An isoleucine on an exposed strand stands out in this site on the Algimonas N-acetyltransferase GCN5, offering a binder both a backbone to pair with and a hydrophobic side chain to cover. Around it lie a phenylalanine, a valine and several charged residues. All structures and outcomes here are computed, and none comes from an experiment.

Target sequence: MTPRLLTPDDAEVMAVIHAACFDKPWPALDMTVHVARDLCLGIGAPLMSFAILRRSDIDAEILTVATDPRKRGQGLAGRVLRTAEAQFRVAGLRNIFLEVAEDNVSARTLYKRLGFVPIGRRPGYYARPQGRIAAITYSLEL

Starting minibinder, 65 residues: DEEVRRWAARYLRENPGVRDFDLLHNERSGKYYVRFHPPDGLPRPRIKRVVRDPDGRLRVLTKND

Structure prediction before any mutation:
């Protein structure tokens, strides 16, 4: 299975997967906007995992990564992100950035495995029912 | 690094569309980045790599590099 560019036809499934992963999920309408504006790569038919990445000048940012919870543990998100990395290296980009909640252990483990390095921390960035959680900023240097 | 902080503070004063910044650092590569925050958070904050010119001056990395 090879990662593929997503289209507006994928927006509903993207929203379903995102809602299974996040407390504040993005609706299908937002996914349609992202497909038109950003690099949306996914793997699986039906879709199992995807990422949304935004290019700006010589850098890119991961806006979200989501994997169907029933399909986790298969390295799917890693394969999607390595495909994006390869495309950005060919395009001459210098960095991929992201921010992730400090308590998101699985995402941070994935990013470390892909070679991302923490470069900063914002205390109290994310609201949670029990209080606020820091955001960790990561960079992959291309 | 104190030098990068002074540079970023000067950059902020010279660019009034920027309200604040975070200094970011990759300890493994030694590279520095700044994240500039516009007023009211719009557009979203952008992270730029800080580089040193051959003459020793600091600047942000752009597509012209």
């Amino acid at each position: 299975m090879t990662p593929r560019l997503l289209t507006p036809d994928d927006a509903e499934v993207m929203a379903v997967i995102h809602a299974a992963c996040f407390d504040k999920p993005w609706p299908a309408l937002d996914m349609t906007v992202h497909v038109a504006r950003d690099l949306c790569l996914g793997i699986g038919a039906p879709l199992m995992s995807f990422a949304i990445l935004r290019r700006s000048d010589i850098d890119a940012e991961i806006l979200t990564v989501a994997t169907d919870p029933r399909k986790r543990g298969q390295g799917l998100a890693g394969r999607v992100l390595r495909t994006a990395e390869a495309q950005f290296r060919v395009a001459g980009l210098r960095n991929i950035f992201l921010e992730v909640a400090e308590d998101n252990v699985s995402a941070r483990t994935l990013y470390k495995r892909l070679g991302f390095v923490p470069i900063g921390r914002r205390p109290g960035y994310y609201a949670r029912p029990q209080g606020r959680i820091a955001a960790i900023t990561y960079s992959l240097e291309l | 690094d104190e030098e990068v902080r002074r540079w970023a503070a000067r950059y902020l004063r010279e660019n009034p569309g920027v309200r604040d910044f975070d200094l970011l650092h990759n300890e493994r590569s030694g590279k520095y980045y700044v994240r500039f925050h516009p007023p009211d958070g719009l557009p979203r904050p952008r992270i730029k790599r800080v580089v040193r010119d051959p003459d020793g001056r600091l600047r942000v990395l752009t597509k012209n590099d």

The binder meets the site with three strands and their loops. Substitutions are always in the binder, and each variant is built on and compared with the incumbent, the best design so far.

## Variant 1: R35K

R35K, on the second strand, leaves predicted binding about the same, and the starting design remains the incumbent. Lysine keeps arginine's salt bridge to target E99 and hydrogen bond to target T137, while no longer lying against the like-charged target R122. Either long, positive side chain appears to serve.

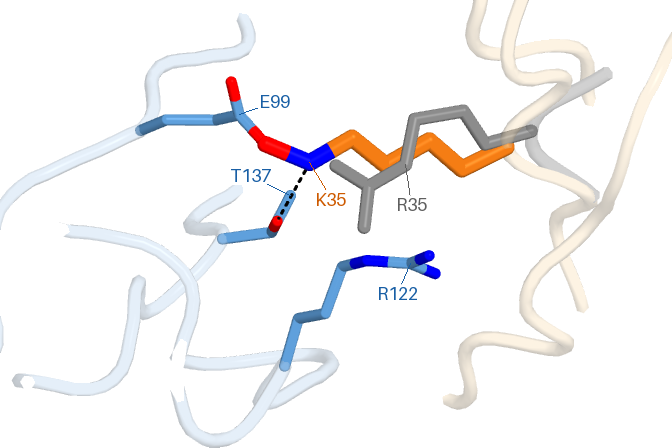
R35K beside target E99, R122 and T137, with the old side chain gray, the new one orange and target residues blue. Dashes in these pictures mark polar contacts in a single prediction; the discussion ignores those that don't recur across predictions.

## Variant 2: H25E

With H25E, on the first strand, predicted binding is weaker, so histidine stays. The backbone hydrogen bond to target I119 survives, although binder N26 loses its packing against that residue. The added negative charge may be unwelcome at a site rich in acidic residues, but no direct repulsion is seen.

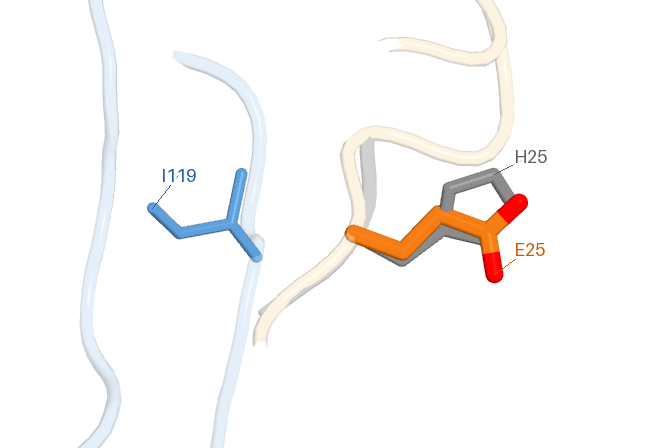
H25E with target I119.

## Variant 3: R35L

R35L weakens predicted binding and is dropped. Leucine only grazes target E99 and R122, and can form neither the salt bridge to E99 nor the hydrogen bond to target T137. Since lysine preserves both at no evident cost, these polar interactions probably account for the position's value.

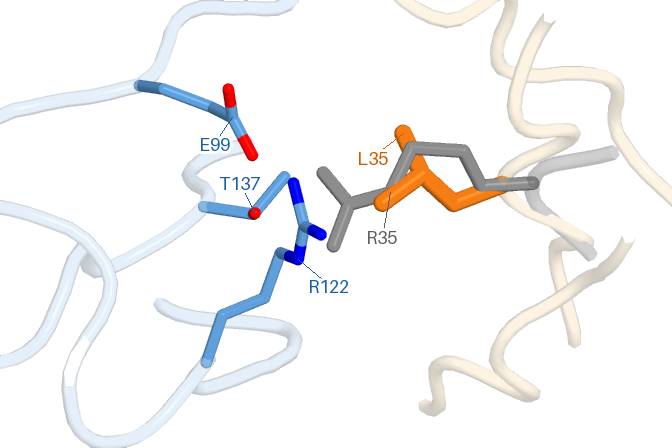
R35L with target E99, R122 and T137.

## Variant 4: L24V, N26A, Y33F

Predicted binding is far weaker when L24V, N26A and Y33F are combined, and none is kept. In the incumbent, all three side chains rest against target I119, and binder N26 and Y33 hydrogen-bond to target E141. The variant cannot be placed reliably on the target, so its contacts are unknown. Trimming these neighbors together may remove too much, but no single substitution can be blamed.

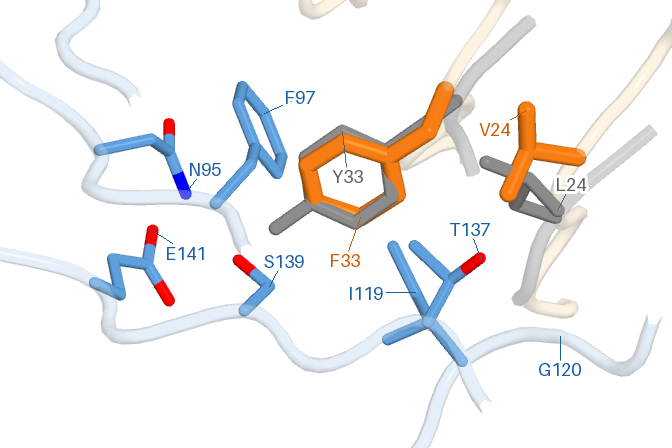
Y33F and L24V among target residues including F97, I119 and E141.

## Variant 5: R35N, R46Y, I47R, D65K

Together, R35N, R46Y, I47R and D65K give weaker predicted binding, and the incumbent stands. The short binder N35 hardly reaches target E99. On the third strand, binder R47 bridges to target E61 and E99 but gives up isoleucine's packing on target F97. Position 65 loses its backbone hydrogen bond to target R94, while position 46 has no lasting contact either way. The binder also shifts, and the new salt bridges apparently fail to offset the losses.

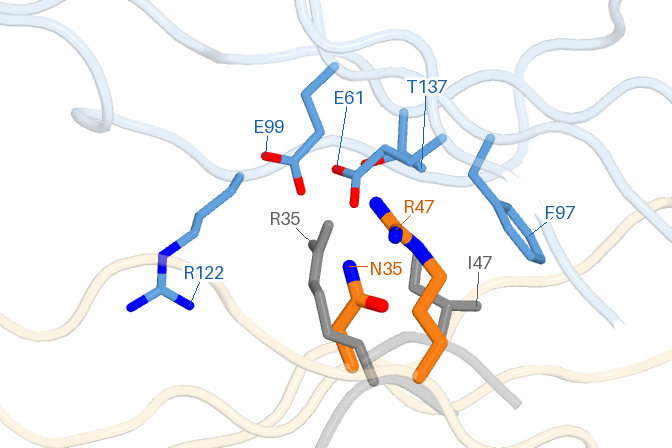
I47R and R35N with target E61, F97, E99, R122 and T137.

## Variant 6: K31H

K31H, on the second strand, makes predicted binding stronger and becomes the incumbent. Histidine still lies against target E141, with a hydrogen bond replacing lysine's salt bridge. Further hydrogen bonds appear from binder Y33 to target S139, and from binder R28 and R49 to the backbones of target G115 and R94, respectively. The compact ring may let its neighbors settle more closely.

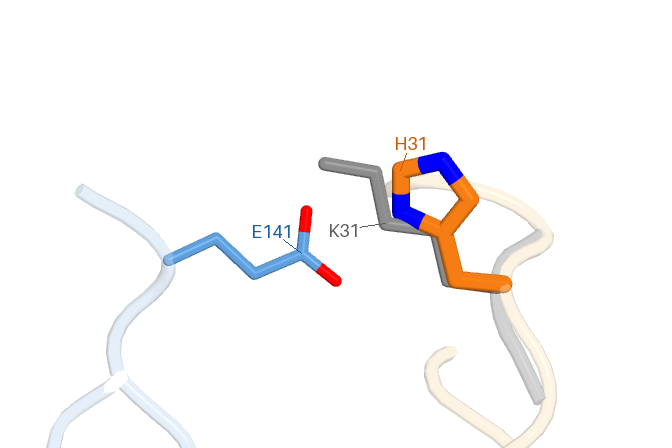
K31H with target E141.

## Variant 7: S29G, Y33F, R49M, L61V

The set S29G, Y33F, R49M and L61V yields much weaker predicted binding and is discarded. Target E141 loses its hydrogen bonds from binder positions 26, 29 and 33. Binder M49 cannot reproduce arginine's hydrogen bonds to target R94 and N95, and the smaller binder V61 reaches target I58 but no longer R94. Stripping so many polar contacts at once is a plausible cause, though the individual effects are unresolved.

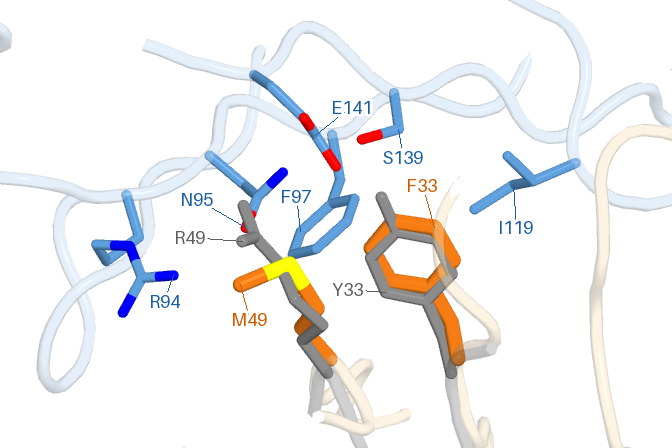
Y33F and R49M among target residues including R94, N95, F97 and E141.

## Variant 8: D1S, D20S, R46Q

Predicted binding is stronger with D1S, D20S and R46Q, and all three carry forward. None of the original residues has a persistent target contact, and afterwards only binder Q46 brushes target S56. The contacts do not explain the gain.

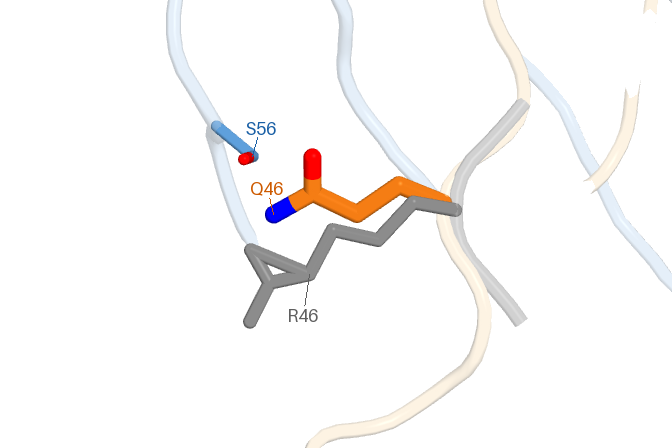
R46Q with target S56.

## Variant 9: L24Q

L24Q, on the first strand, leaves predicted binding far weaker, so leucine is retained. Glutamine still touches target I119 and also reaches target G120, but binder N26 comes away from I119, binder R28 from target G115, and binder K48 from target D57. A polar amide is probably a poor cover for the hydrophobic isoleucine, even when the two remain in contact.

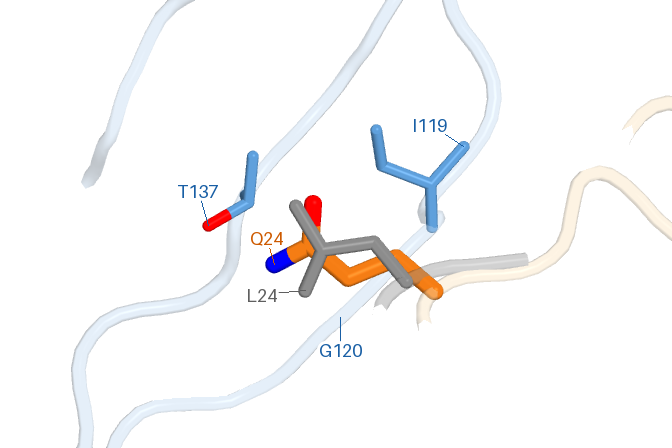
L24Q with target I119, G120 and T137.

## Variant 10: R19A, Y33F, P43L, L61M

R19A, Y33F, P43L and L61M bring stronger predicted binding, making this variant the incumbent. Binder F33 loses tyrosine's hydrogen bonds, yet its ring nestles against target N95, F97, I119 and E141. Binder M61 covers target I58 and R94 as leucine does, and positions 19 and 43 make no regular contact.

No substitution can be credited alone, but the tyrosine hydroxyl is evidently dispensable here. Unlike the earlier variants containing Y33F, this one retains both binder N26 and S29, which may keep target E141 adequately hydrogen-bonded.

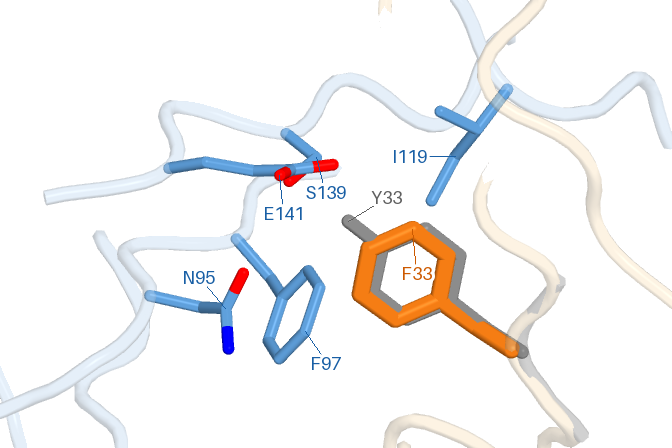
Y33F with target N95, F97, I119, S139 and E141.

## Variant 11: R44K, I47M, D65N

After R44K, I47M and D65N, predicted binding is weaker, and the incumbent holds. Binder K44 keeps the salt bridge to target E61, binder M47 still leans on target F97, and position 65 loses only a glancing touch on target R94. Flexible methionine might fit the ring less well than branched isoleucine, but such similar contacts give no clear explanation.

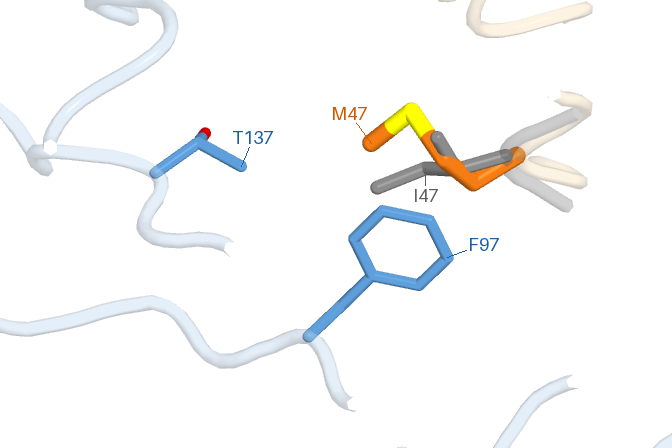
I47M with target F97 and T137.

## Variant 12: W7F, L12V, R28V, P54R

Combining W7F, L12V, R28V and P54R strengthens predicted binding, and all are adopted. Only loop position 28 consistently meets the target, packing against V117 there both before and after. Valine is a natural match for that small hydrophobic surface, although the helix substitutions at 7 and 12 or the loop substitution at 54 could act indirectly.

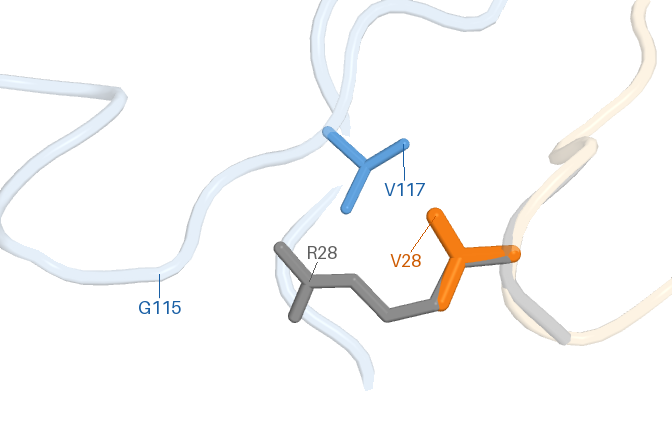
R28V with target G115 and V117.

## Variant 13: F33Y, R35H, R44E, I47K

F33Y, R35H, R44E and I47K make predicted binding weaker and are set aside. Binder Y33 regains hydrogen bonds to target N95 and E141. Binder E44 trades target E61 for target R37 and R54, while binder K47 bridges to target E61 and E99 and still touches F97. Binder H35, however, scarcely meets target E99 and lacks the hydrogen bond to target T137. That loss echoes R35L and R35N and is a likely contributor.

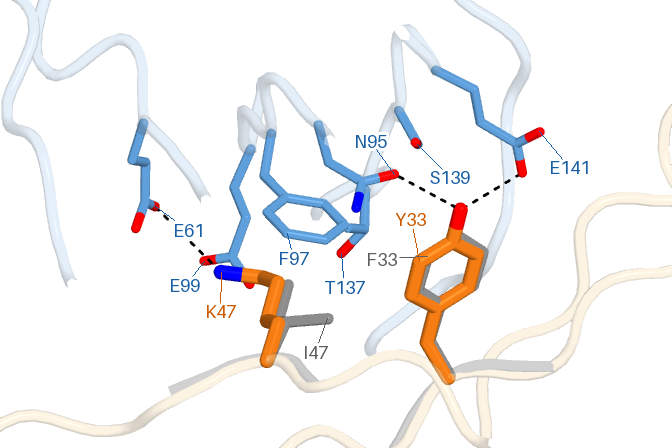
F33Y and I47K among target residues including E61, F97, E99 and E141.

## Variant 14: S20D, H25R, H31R, M61L

With S20D, H25R, H31R and M61L, predicted binding comes out weaker, leaving the incumbent in place. Binder R25 and L61 preserve their positions' contacts, and binder D20 finds no stable partner. Binder R31 turns the hydrogen bond to target E141 back into a salt bridge, and binder V28 slips off target V117. Alongside K31H, this suggests that position 31 suits histidine better than a long, positive side chain.

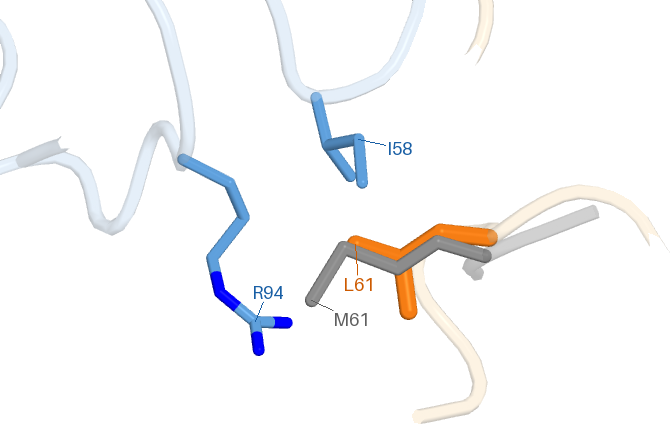
M61L with target I58 and R94.

## Variant 15: H25R

H25R alone leaves predicted binding essentially unchanged and is not taken up. The hydrogen bond to target I119 runs between backbones, so arginine supports it as histidine does. The preceding variant's loss therefore probably involves its other substitutions.

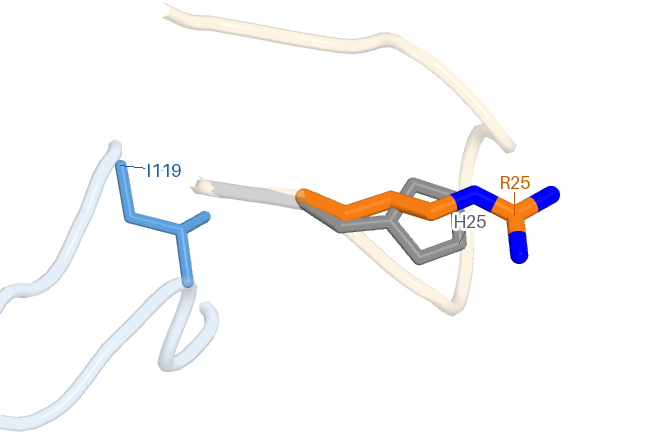
H25R with target I119.

## Variant 16: M61E

For the loop substitution M61E, predicted binding is about level, and methionine stays. Glutamate maintains the packing on target I58 and R94 and adds a salt bridge to R94, but also approaches the negative target D59. Attraction and repulsion may roughly cancel.

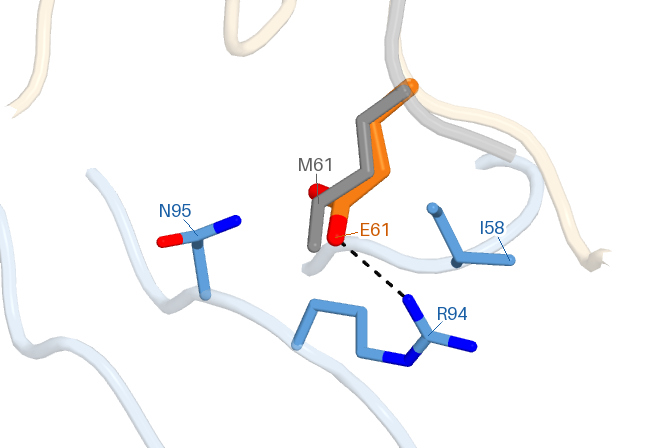
M61E with target I58, R94 and N95.

## Variant 17: V28A, R44L, K63E, D65E

V28A, R44L, K63E and D65E, all in loops, produce far weaker predicted binding and are not kept. Binder A28 no longer holds target V117, and binder L44 forfeits the salt bridge to target E61. Binder E63 puts negative charge near target D57, while binder E65 gains a backbone hydrogen bond to target R94. Lost packing and less favorable charge pairing may both contribute.

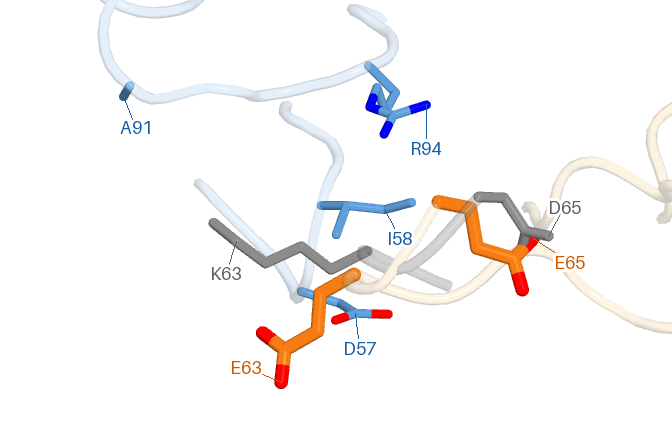
K63E and D65E with target D57, I58, A91 and R94.

## The final design and what the predictions favor

Variant 12 is the best overall, with far stronger predicted binding than the starting design. It carries D1S, W7F, L12V, R19A, D20S, R28V, K31H, Y33F, P43L, R46Q, P54R and L61M.

Final sequence: SEEVRRFAARYVRENPGVASFDLLHNEVSGHYFVRFHPPDGLLRPQIKRVVRDRDGRLRVMTKND

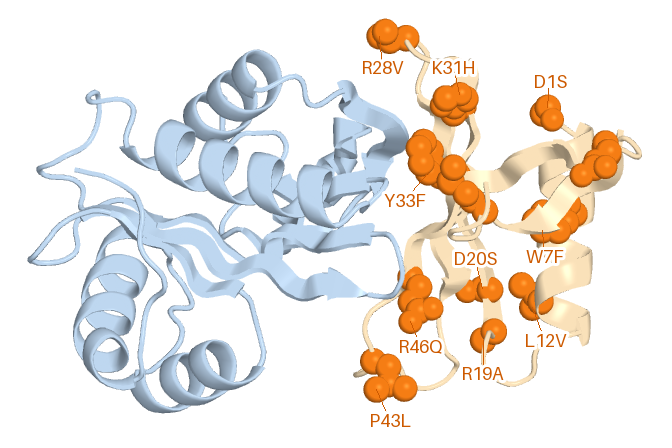
The whole final complex, with the target pale blue, the binder pale orange and side chains that differ from the start as orange spheres.

The predictions favor a binder that pairs its backbone at position 25 with target I119 and covers the surrounding hydrophobic surface. That means leucine at 24 on target I119, an aromatic ring at 33 across target F97 and I119, and, less certainly, isoleucine at 47 on target F97 and valine at 28 on target V117. Binder position 61 tolerates different chemistries when the side chain reaches both target I58 and R94.

Around this core, the predictions favor hydrogen bonds to target E141 from binder N26, S29 and H31, a long positive side chain at 35 for target E99 and T137, and probably arginine at 44 for target E61. The clearest things to avoid are glutamine at 24, glutamate at 25 and a residue at 35 that cannot bridge to target E99. The combined variants also argue against removing several partners of target E141 at once, or counting on new salt bridges at 47 to replace the one at 35.